Nanobody variants against a Mycobacteriales glutathione S-transferase

The target is glutathione S-transferase from Mycobacteriales: MDAPDTAIPNAHKLVHMCTRDEWDRARAAGDRRPESLEAEGFVHLSAPRQVHLPANRLFSGRDDVVLLWLDPELLGAPVKWEPGVPSDPESMRFPHLYGPLPTRAVVSVSAYRPGPDGSYPELSE

The starting nanobody, numbered sequentially like the target: EVKLVESGGGLVQPGGSLRLSCAASGFSIQGYLMGWYRQTPGKQRDLVADIAIYPFAMYGDSVKGRFTISRDNTKNTVYLQMNSLKPEDTAVYYCARLEYSQGLLRTYWGQGTQVTVSS

All structures and effects here are computed predictions rather than measurements, and real binding may differ.

1. Is binding enhanced by Y59T with L98P? Prediction: No, greatly diminished. The nanobody's Tyr59 only grazes target Pro89, as its Leu98 does target Arg57, yet the mutant has no reliable binding position. Proline may distort the base of the CDR3 loop, though either mutation could be responsible.

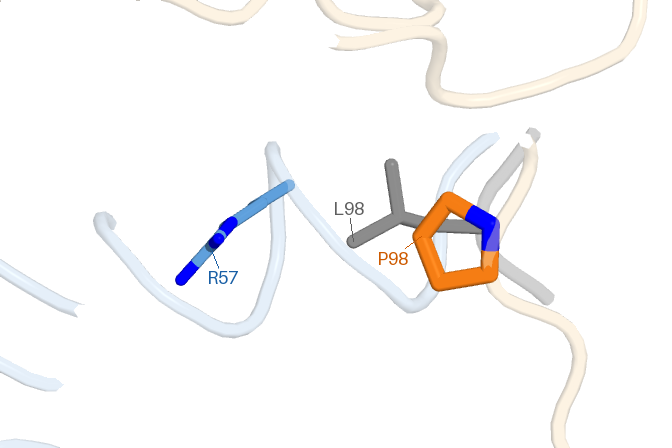
L98P laid onto the earlier pose, with the old side chain gray, the new one orange and target Arg57 blue. Each close-up shows one of several predicted models, with close polar atoms joined by dashes; the discussion ignores those that don't recur across predictions.

2. What does L104I do to affinity? Prediction: Lowers it sharply. Leu104 in CDR3 rests against the target helix carrying Glu35, Ser36, Ala39 and Glu40. Isoleucine is similarly hydrophobic, but the design no longer docks convincingly, suggesting that side-chain shape matters here.

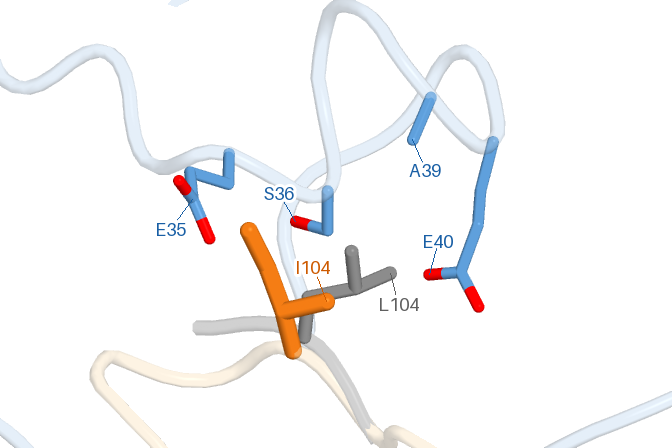
L104I laid onto the earlier pose, beside target Glu35, Ser36, Ala39 and Glu40.

3. How does D50E change affinity? Prediction: Probably lowers it greatly. Asp50 in CDR2 forms a salt bridge with target Arg57. Glutamate keeps the charge, yet the nanobody's placement becomes uncertain, perhaps because the longer side chain crowds the site.

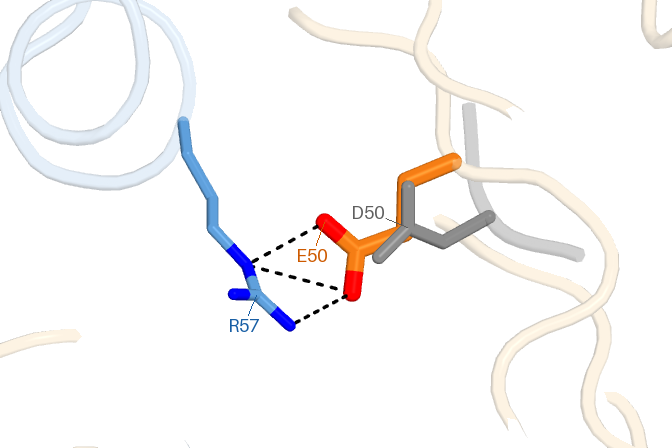
D50E beside target Arg57.

4. What is the binding outcome of M58W with L104H? Prediction: Severely impaired binding. The nanobody's Met58 lies against target Arg57 and Met92, and its Leu104 against the target's Glu35 helix. Rigid aromatic rings may fit poorly at either spot, and no dependable complex emerges.

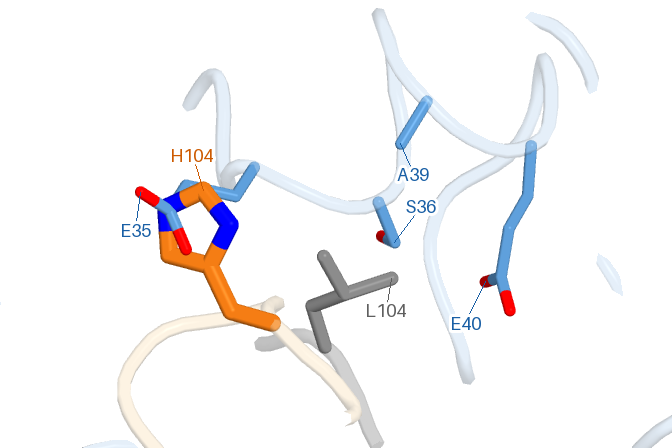
L104H laid onto the earlier pose, beside target Glu35, Ser36, Ala39 and Glu40.

5. Does D50W enhance binding? Prediction: No, it is greatly diminished. Tryptophan cannot replace the salt bridge from the nanobody's Asp50 to target Arg57, and it adds considerable bulk. Both may explain why this design finds no clear docking position.

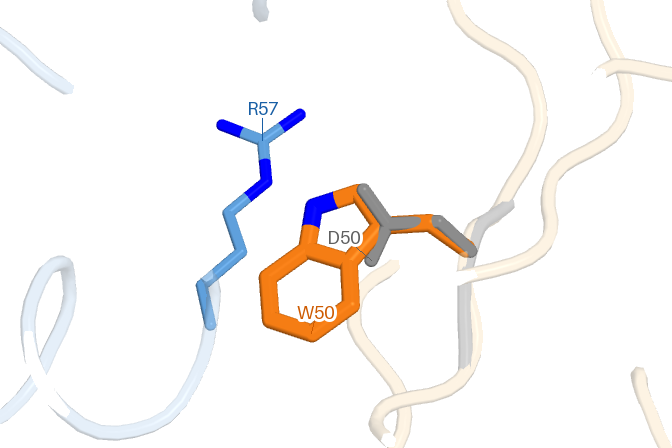
D50W laid onto the earlier pose, beside target Arg57.

6. What does R106D do to affinity? Prediction: Lowers it sharply. Arg106 in CDR3 makes a salt bridge with target Glu35. Reversing the charge probably turns attraction into repulsion, and the design has no settled placement.

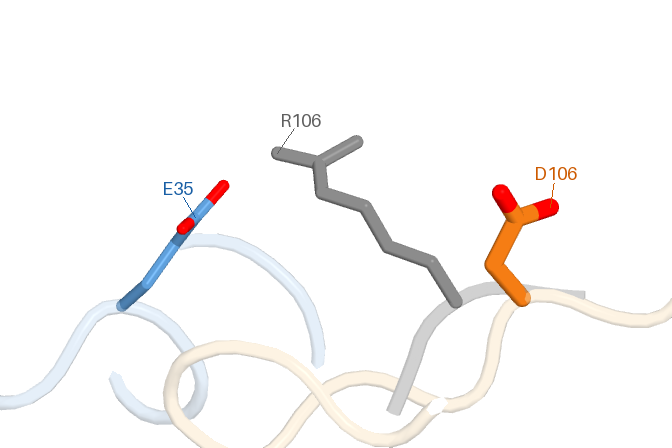
R106D beside target Glu35.

7. How do M58W and R106N change affinity? Prediction: Probably lower it greatly. Tryptophan replaces the flexible methionine against target Arg57 and Met92, while neutral asparagine gives up the salt bridge to target Glu35. Docking becomes unreliable, and the two effects cannot be separated.

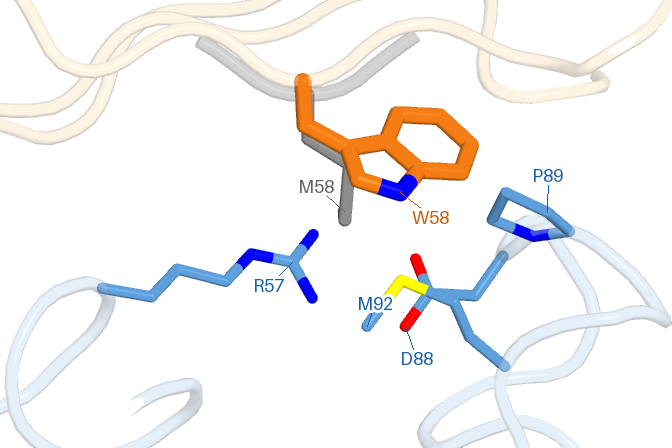
M58W laid onto the earlier pose, beside target Arg57, Asp88, Pro89 and Met92.

8. What is the binding outcome of Y100R? Prediction: Severely impaired binding. Tyr100 in CDR3 sits against target Leu58 and Phe59. This hydrophobic patch probably suits an aromatic ring better than charged arginine, which leaves the complex poorly defined. The starting nanobody remains the best design so far.

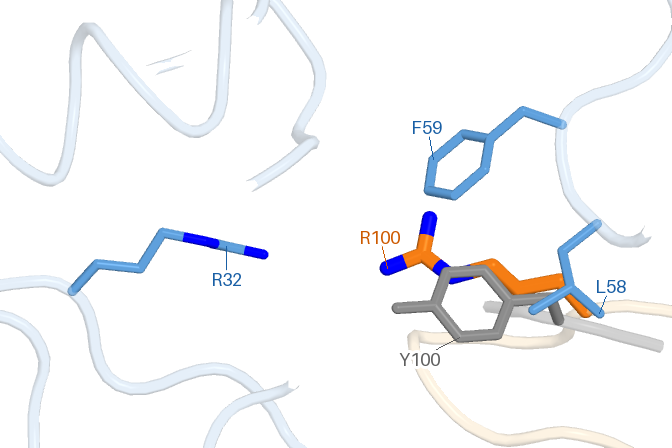
Y100R beside target Arg32, Leu58 and Phe59.

9. Is binding enhanced by Y54N? Prediction: Yes, enhanced. Tyr54 in CDR2 simply leans on target Gly118, whereas asparagine hydrogen-bonds to that residue's backbone and to target Asn56 and Ser60. A small amide seems to suit this polar spot. The nanobody's Asp61 also gains a hydrogen bond to the backbone of target Ser91. Y54N is carried forward.

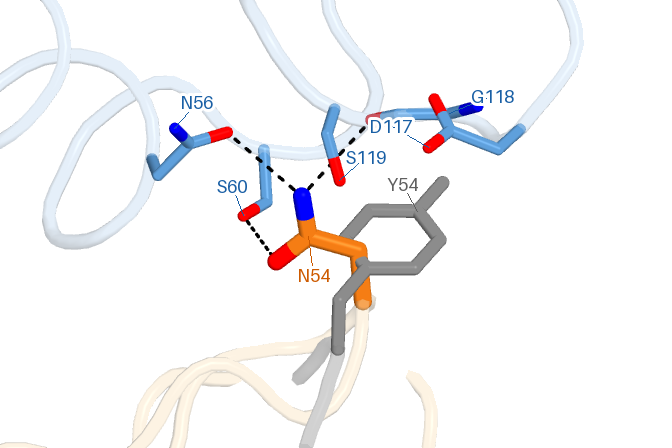
Y54N beside target Asn56, Ser60 and Gly118.

10. What does Q102D do to affinity? Prediction: Raises it greatly. Gln102 in CDR3 touches target Glu35, and their backbones share a hydrogen bond. Aspartate keeps these contacts, forms a salt bridge with target Arg32, meets target Pro34 and extends the backbone bonding to target Ser36. Next door, the backbone of the nanobody's Gly103 gains a hydrogen bond to target His44. These gains apparently outweigh the nearby negative charges of target Glu22 and Glu35. Q102D joins Y54N in the best design so far.

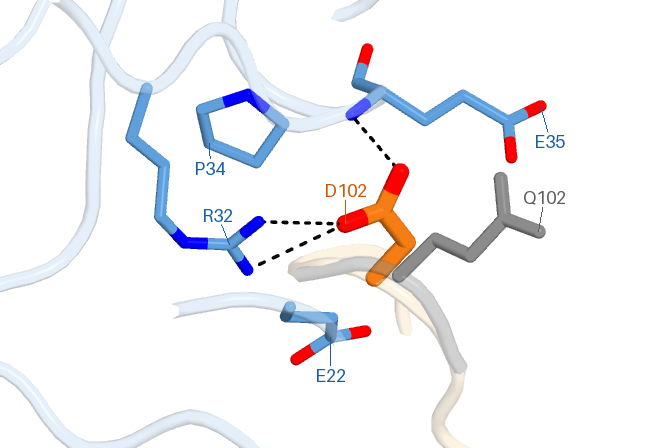
Q102D beside target Glu22, Arg32, Pro34 and Glu35.

11. How does Q30S change affinity? Prediction: Probably leaves it about the same. Neither glutamine nor serine at this CDR1 position makes lasting contact with the target, so there is presumably little to gain or lose. The mutation is not kept.

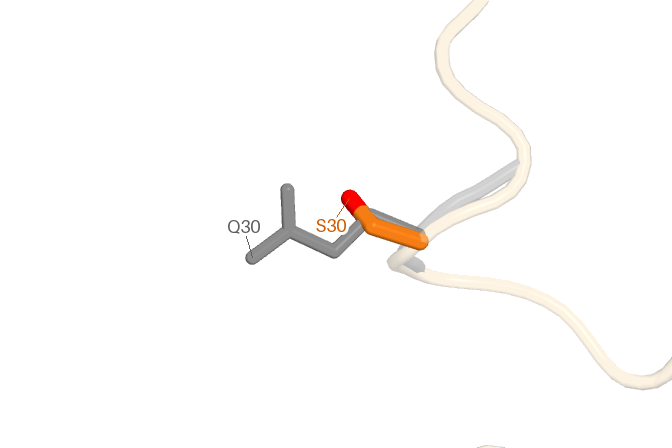
Q30S, with no target residue close enough to draw.

12. What is the binding outcome of Y100V? Prediction: Impaired binding. The nanobody's tyrosine reaches both Leu58 and Phe59 on the target, while valine reaches only Leu58. It is hydrophobic but seems too short to cover the patch, and Tyr100 stays.

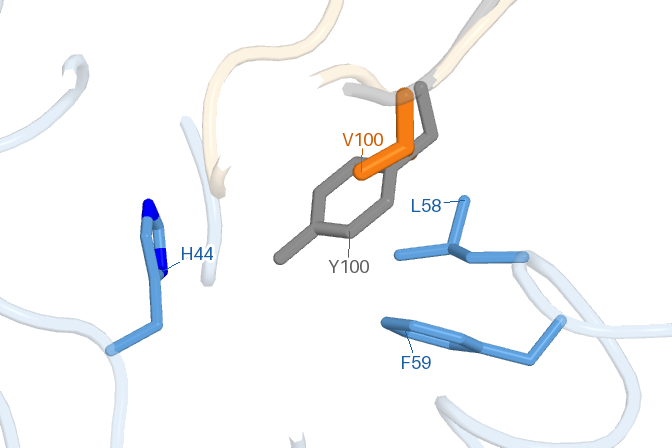
Y100V beside target His44, Leu58 and Phe59.

13. Does Y100F enhance binding? Prediction: No, it is essentially unaltered. Phenylalanine preserves tyrosine's contacts with target Leu58 and Phe59, suggesting that the ring does the work and the hydroxyl adds little. The best design so far keeps Tyr100.

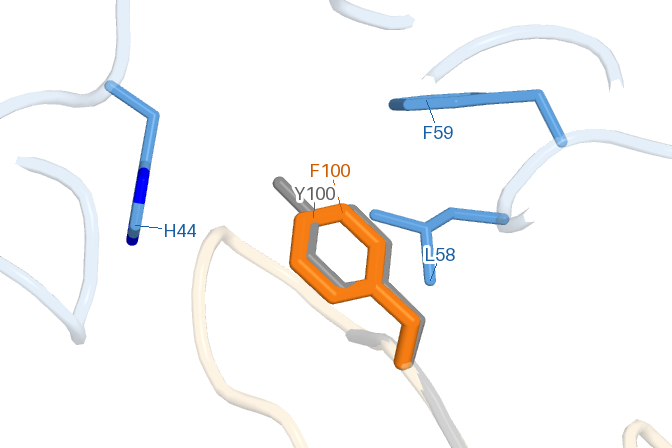
Y100F beside target His44, Leu58 and Phe59.

14. What do P55R and A57T do to affinity? Prediction: Raise it. Neither CDR2 position touches the target consistently, before or after, so their own contacts do not explain the gain. The nanobody's Ile53 does recover a contact with target Ser60 that the starting design has, hinting at a shift in loop shape. Both mutations are carried forward, with their separate contributions unknown.

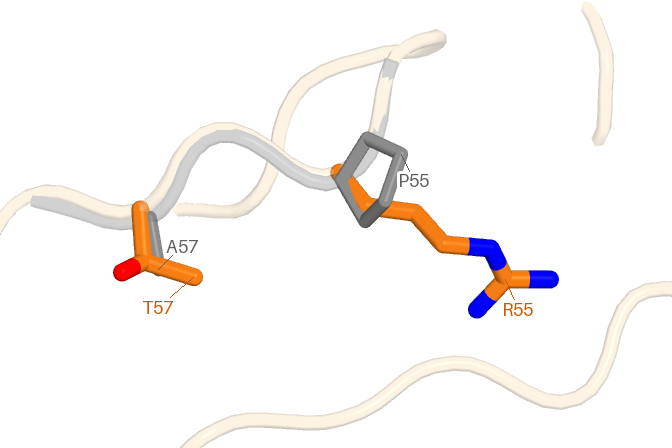
P55R and A57T, with no target residue close enough to draw.

15. How do F56S and L105K change affinity? Prediction: Probably lower it greatly. Phe56 in CDR2 covers target Leu53, Asn56 and Arg57, while Leu105 in CDR3 only brushes target Arg57 and Leu58. The mutant has no trustworthy docking position. Losing the ring, placing a positive charge near target Arg57, or both could be the cause.

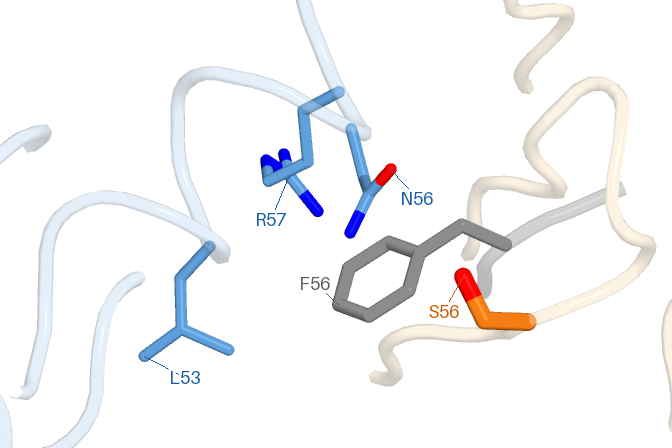
F56S beside target Leu53, Asn56 and Arg57.

16. What is the binding outcome of D50E with Y100D? Prediction: Severely impaired binding. The nanobody's Glu50 keeps the salt bridge to target Arg57, but its positions 50, 52 and 56 stop packing against that arginine. Its Asp100 touches target Leu58 but misses Phe59, and the backbone of its Asn54 loses a hydrogen bond to target Ser60. A new hydrogen bond from nanobody Ser101 to target Glu35 apparently cannot compensate.

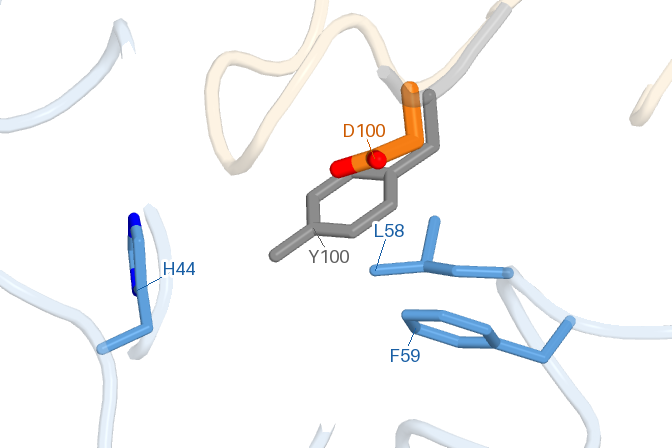
Y100D beside target His44, Leu58 and Phe59.

17. Is binding enhanced by N54P with Y100N? Prediction: No, greatly diminished. Proline rests on target Gly118 and Ser119 but makes none of asparagine's hydrogen bonds, and the nanobody's Asn100 reaches target Leu58 without Phe59. Some packing on target Arg57 and Ser36 also goes, although nanobody Ser101 again bonds to target Glu35. Both mutations plausibly contribute.

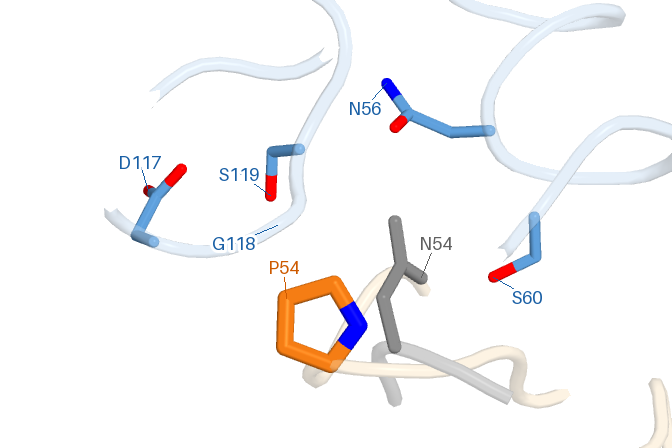
N54P beside target Asn56, Ser60, Gly118 and Ser119.

18. What does L33A do to affinity? Prediction: Lowers it sharply. Leu33 in CDR1 presses against target Arg57, which alanine can hardly reach. The nanobody's Asp61 also loses its hydrogen bond to the backbone of target Ser91. Leucine's bulk probably helps enclose the arginine.

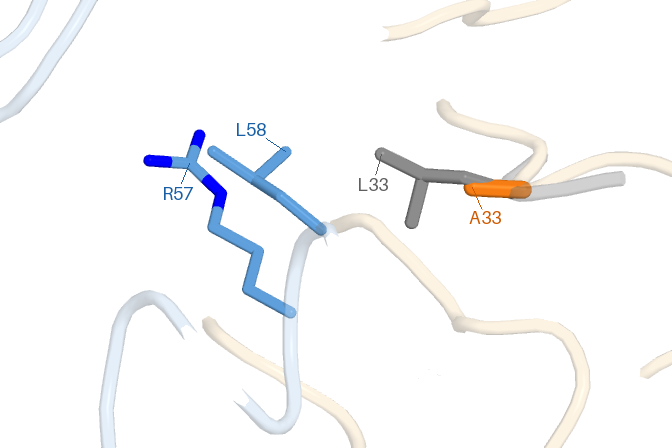
L33A beside target Arg57 and Leu58.

The best design overall is design 14, which carries Y54N, P55R, A57T and Q102D and is predicted to bind far better than the start: EVKLVESGGGLVQPGGSLRLSCAASGFSIQGYLMGWYRQTPGKQRDLVADIAINRFTMYGDSVKGRFTISRDNTKNTVYLQMNSLKPEDTAVYYCARLEYSDGLLRTYWGQGTQVTVSS

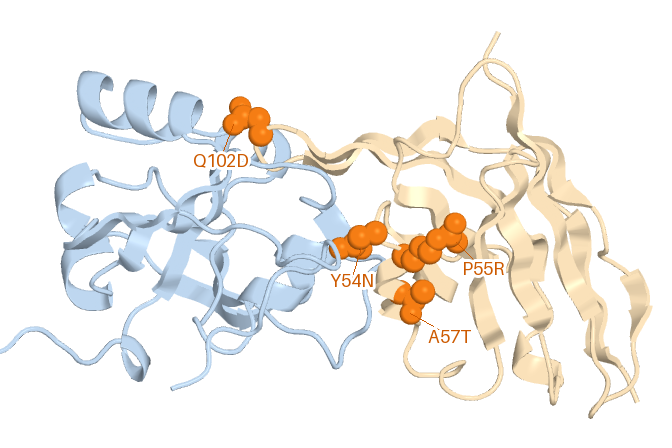
The final complex, with the target pale blue, the nanobody pale orange and the mutated side chains as orange spheres.

What does this target want from a binder? The predictions favor a snug enclosure for target Arg57, with a short acidic side chain at nanobody position 50 and hydrophobic packing from Leu33, Ala52, Phe56 and Met58. Nearby, they favor asparagine at 54 for hydrogen bonds to target Asn56, Ser60 and Gly118, and an aromatic ring at 100 to span target Leu58 and Phe59. The nanobody's Arg55 and Thr57 are favored as a pair, apparently indirectly.

Around target Glu35, the favored CDR3 has leucine at 104 against the helix, aspartate at 102 for target Arg32 and arginine at 106 for Glu35 itself. Framework residues Tyr37, Gln44, Leu47 and Asp61 hold the target loop from Pro86 to Ser91, though no design tests alternatives there.

The predictions argue against lengthening the nanobody's Asp50, shrinking Leu33, removing the ring at 100 or reversing the charge at 106. Even conservative mutations call for care, since D50E and L104I each carry a large predicted cost.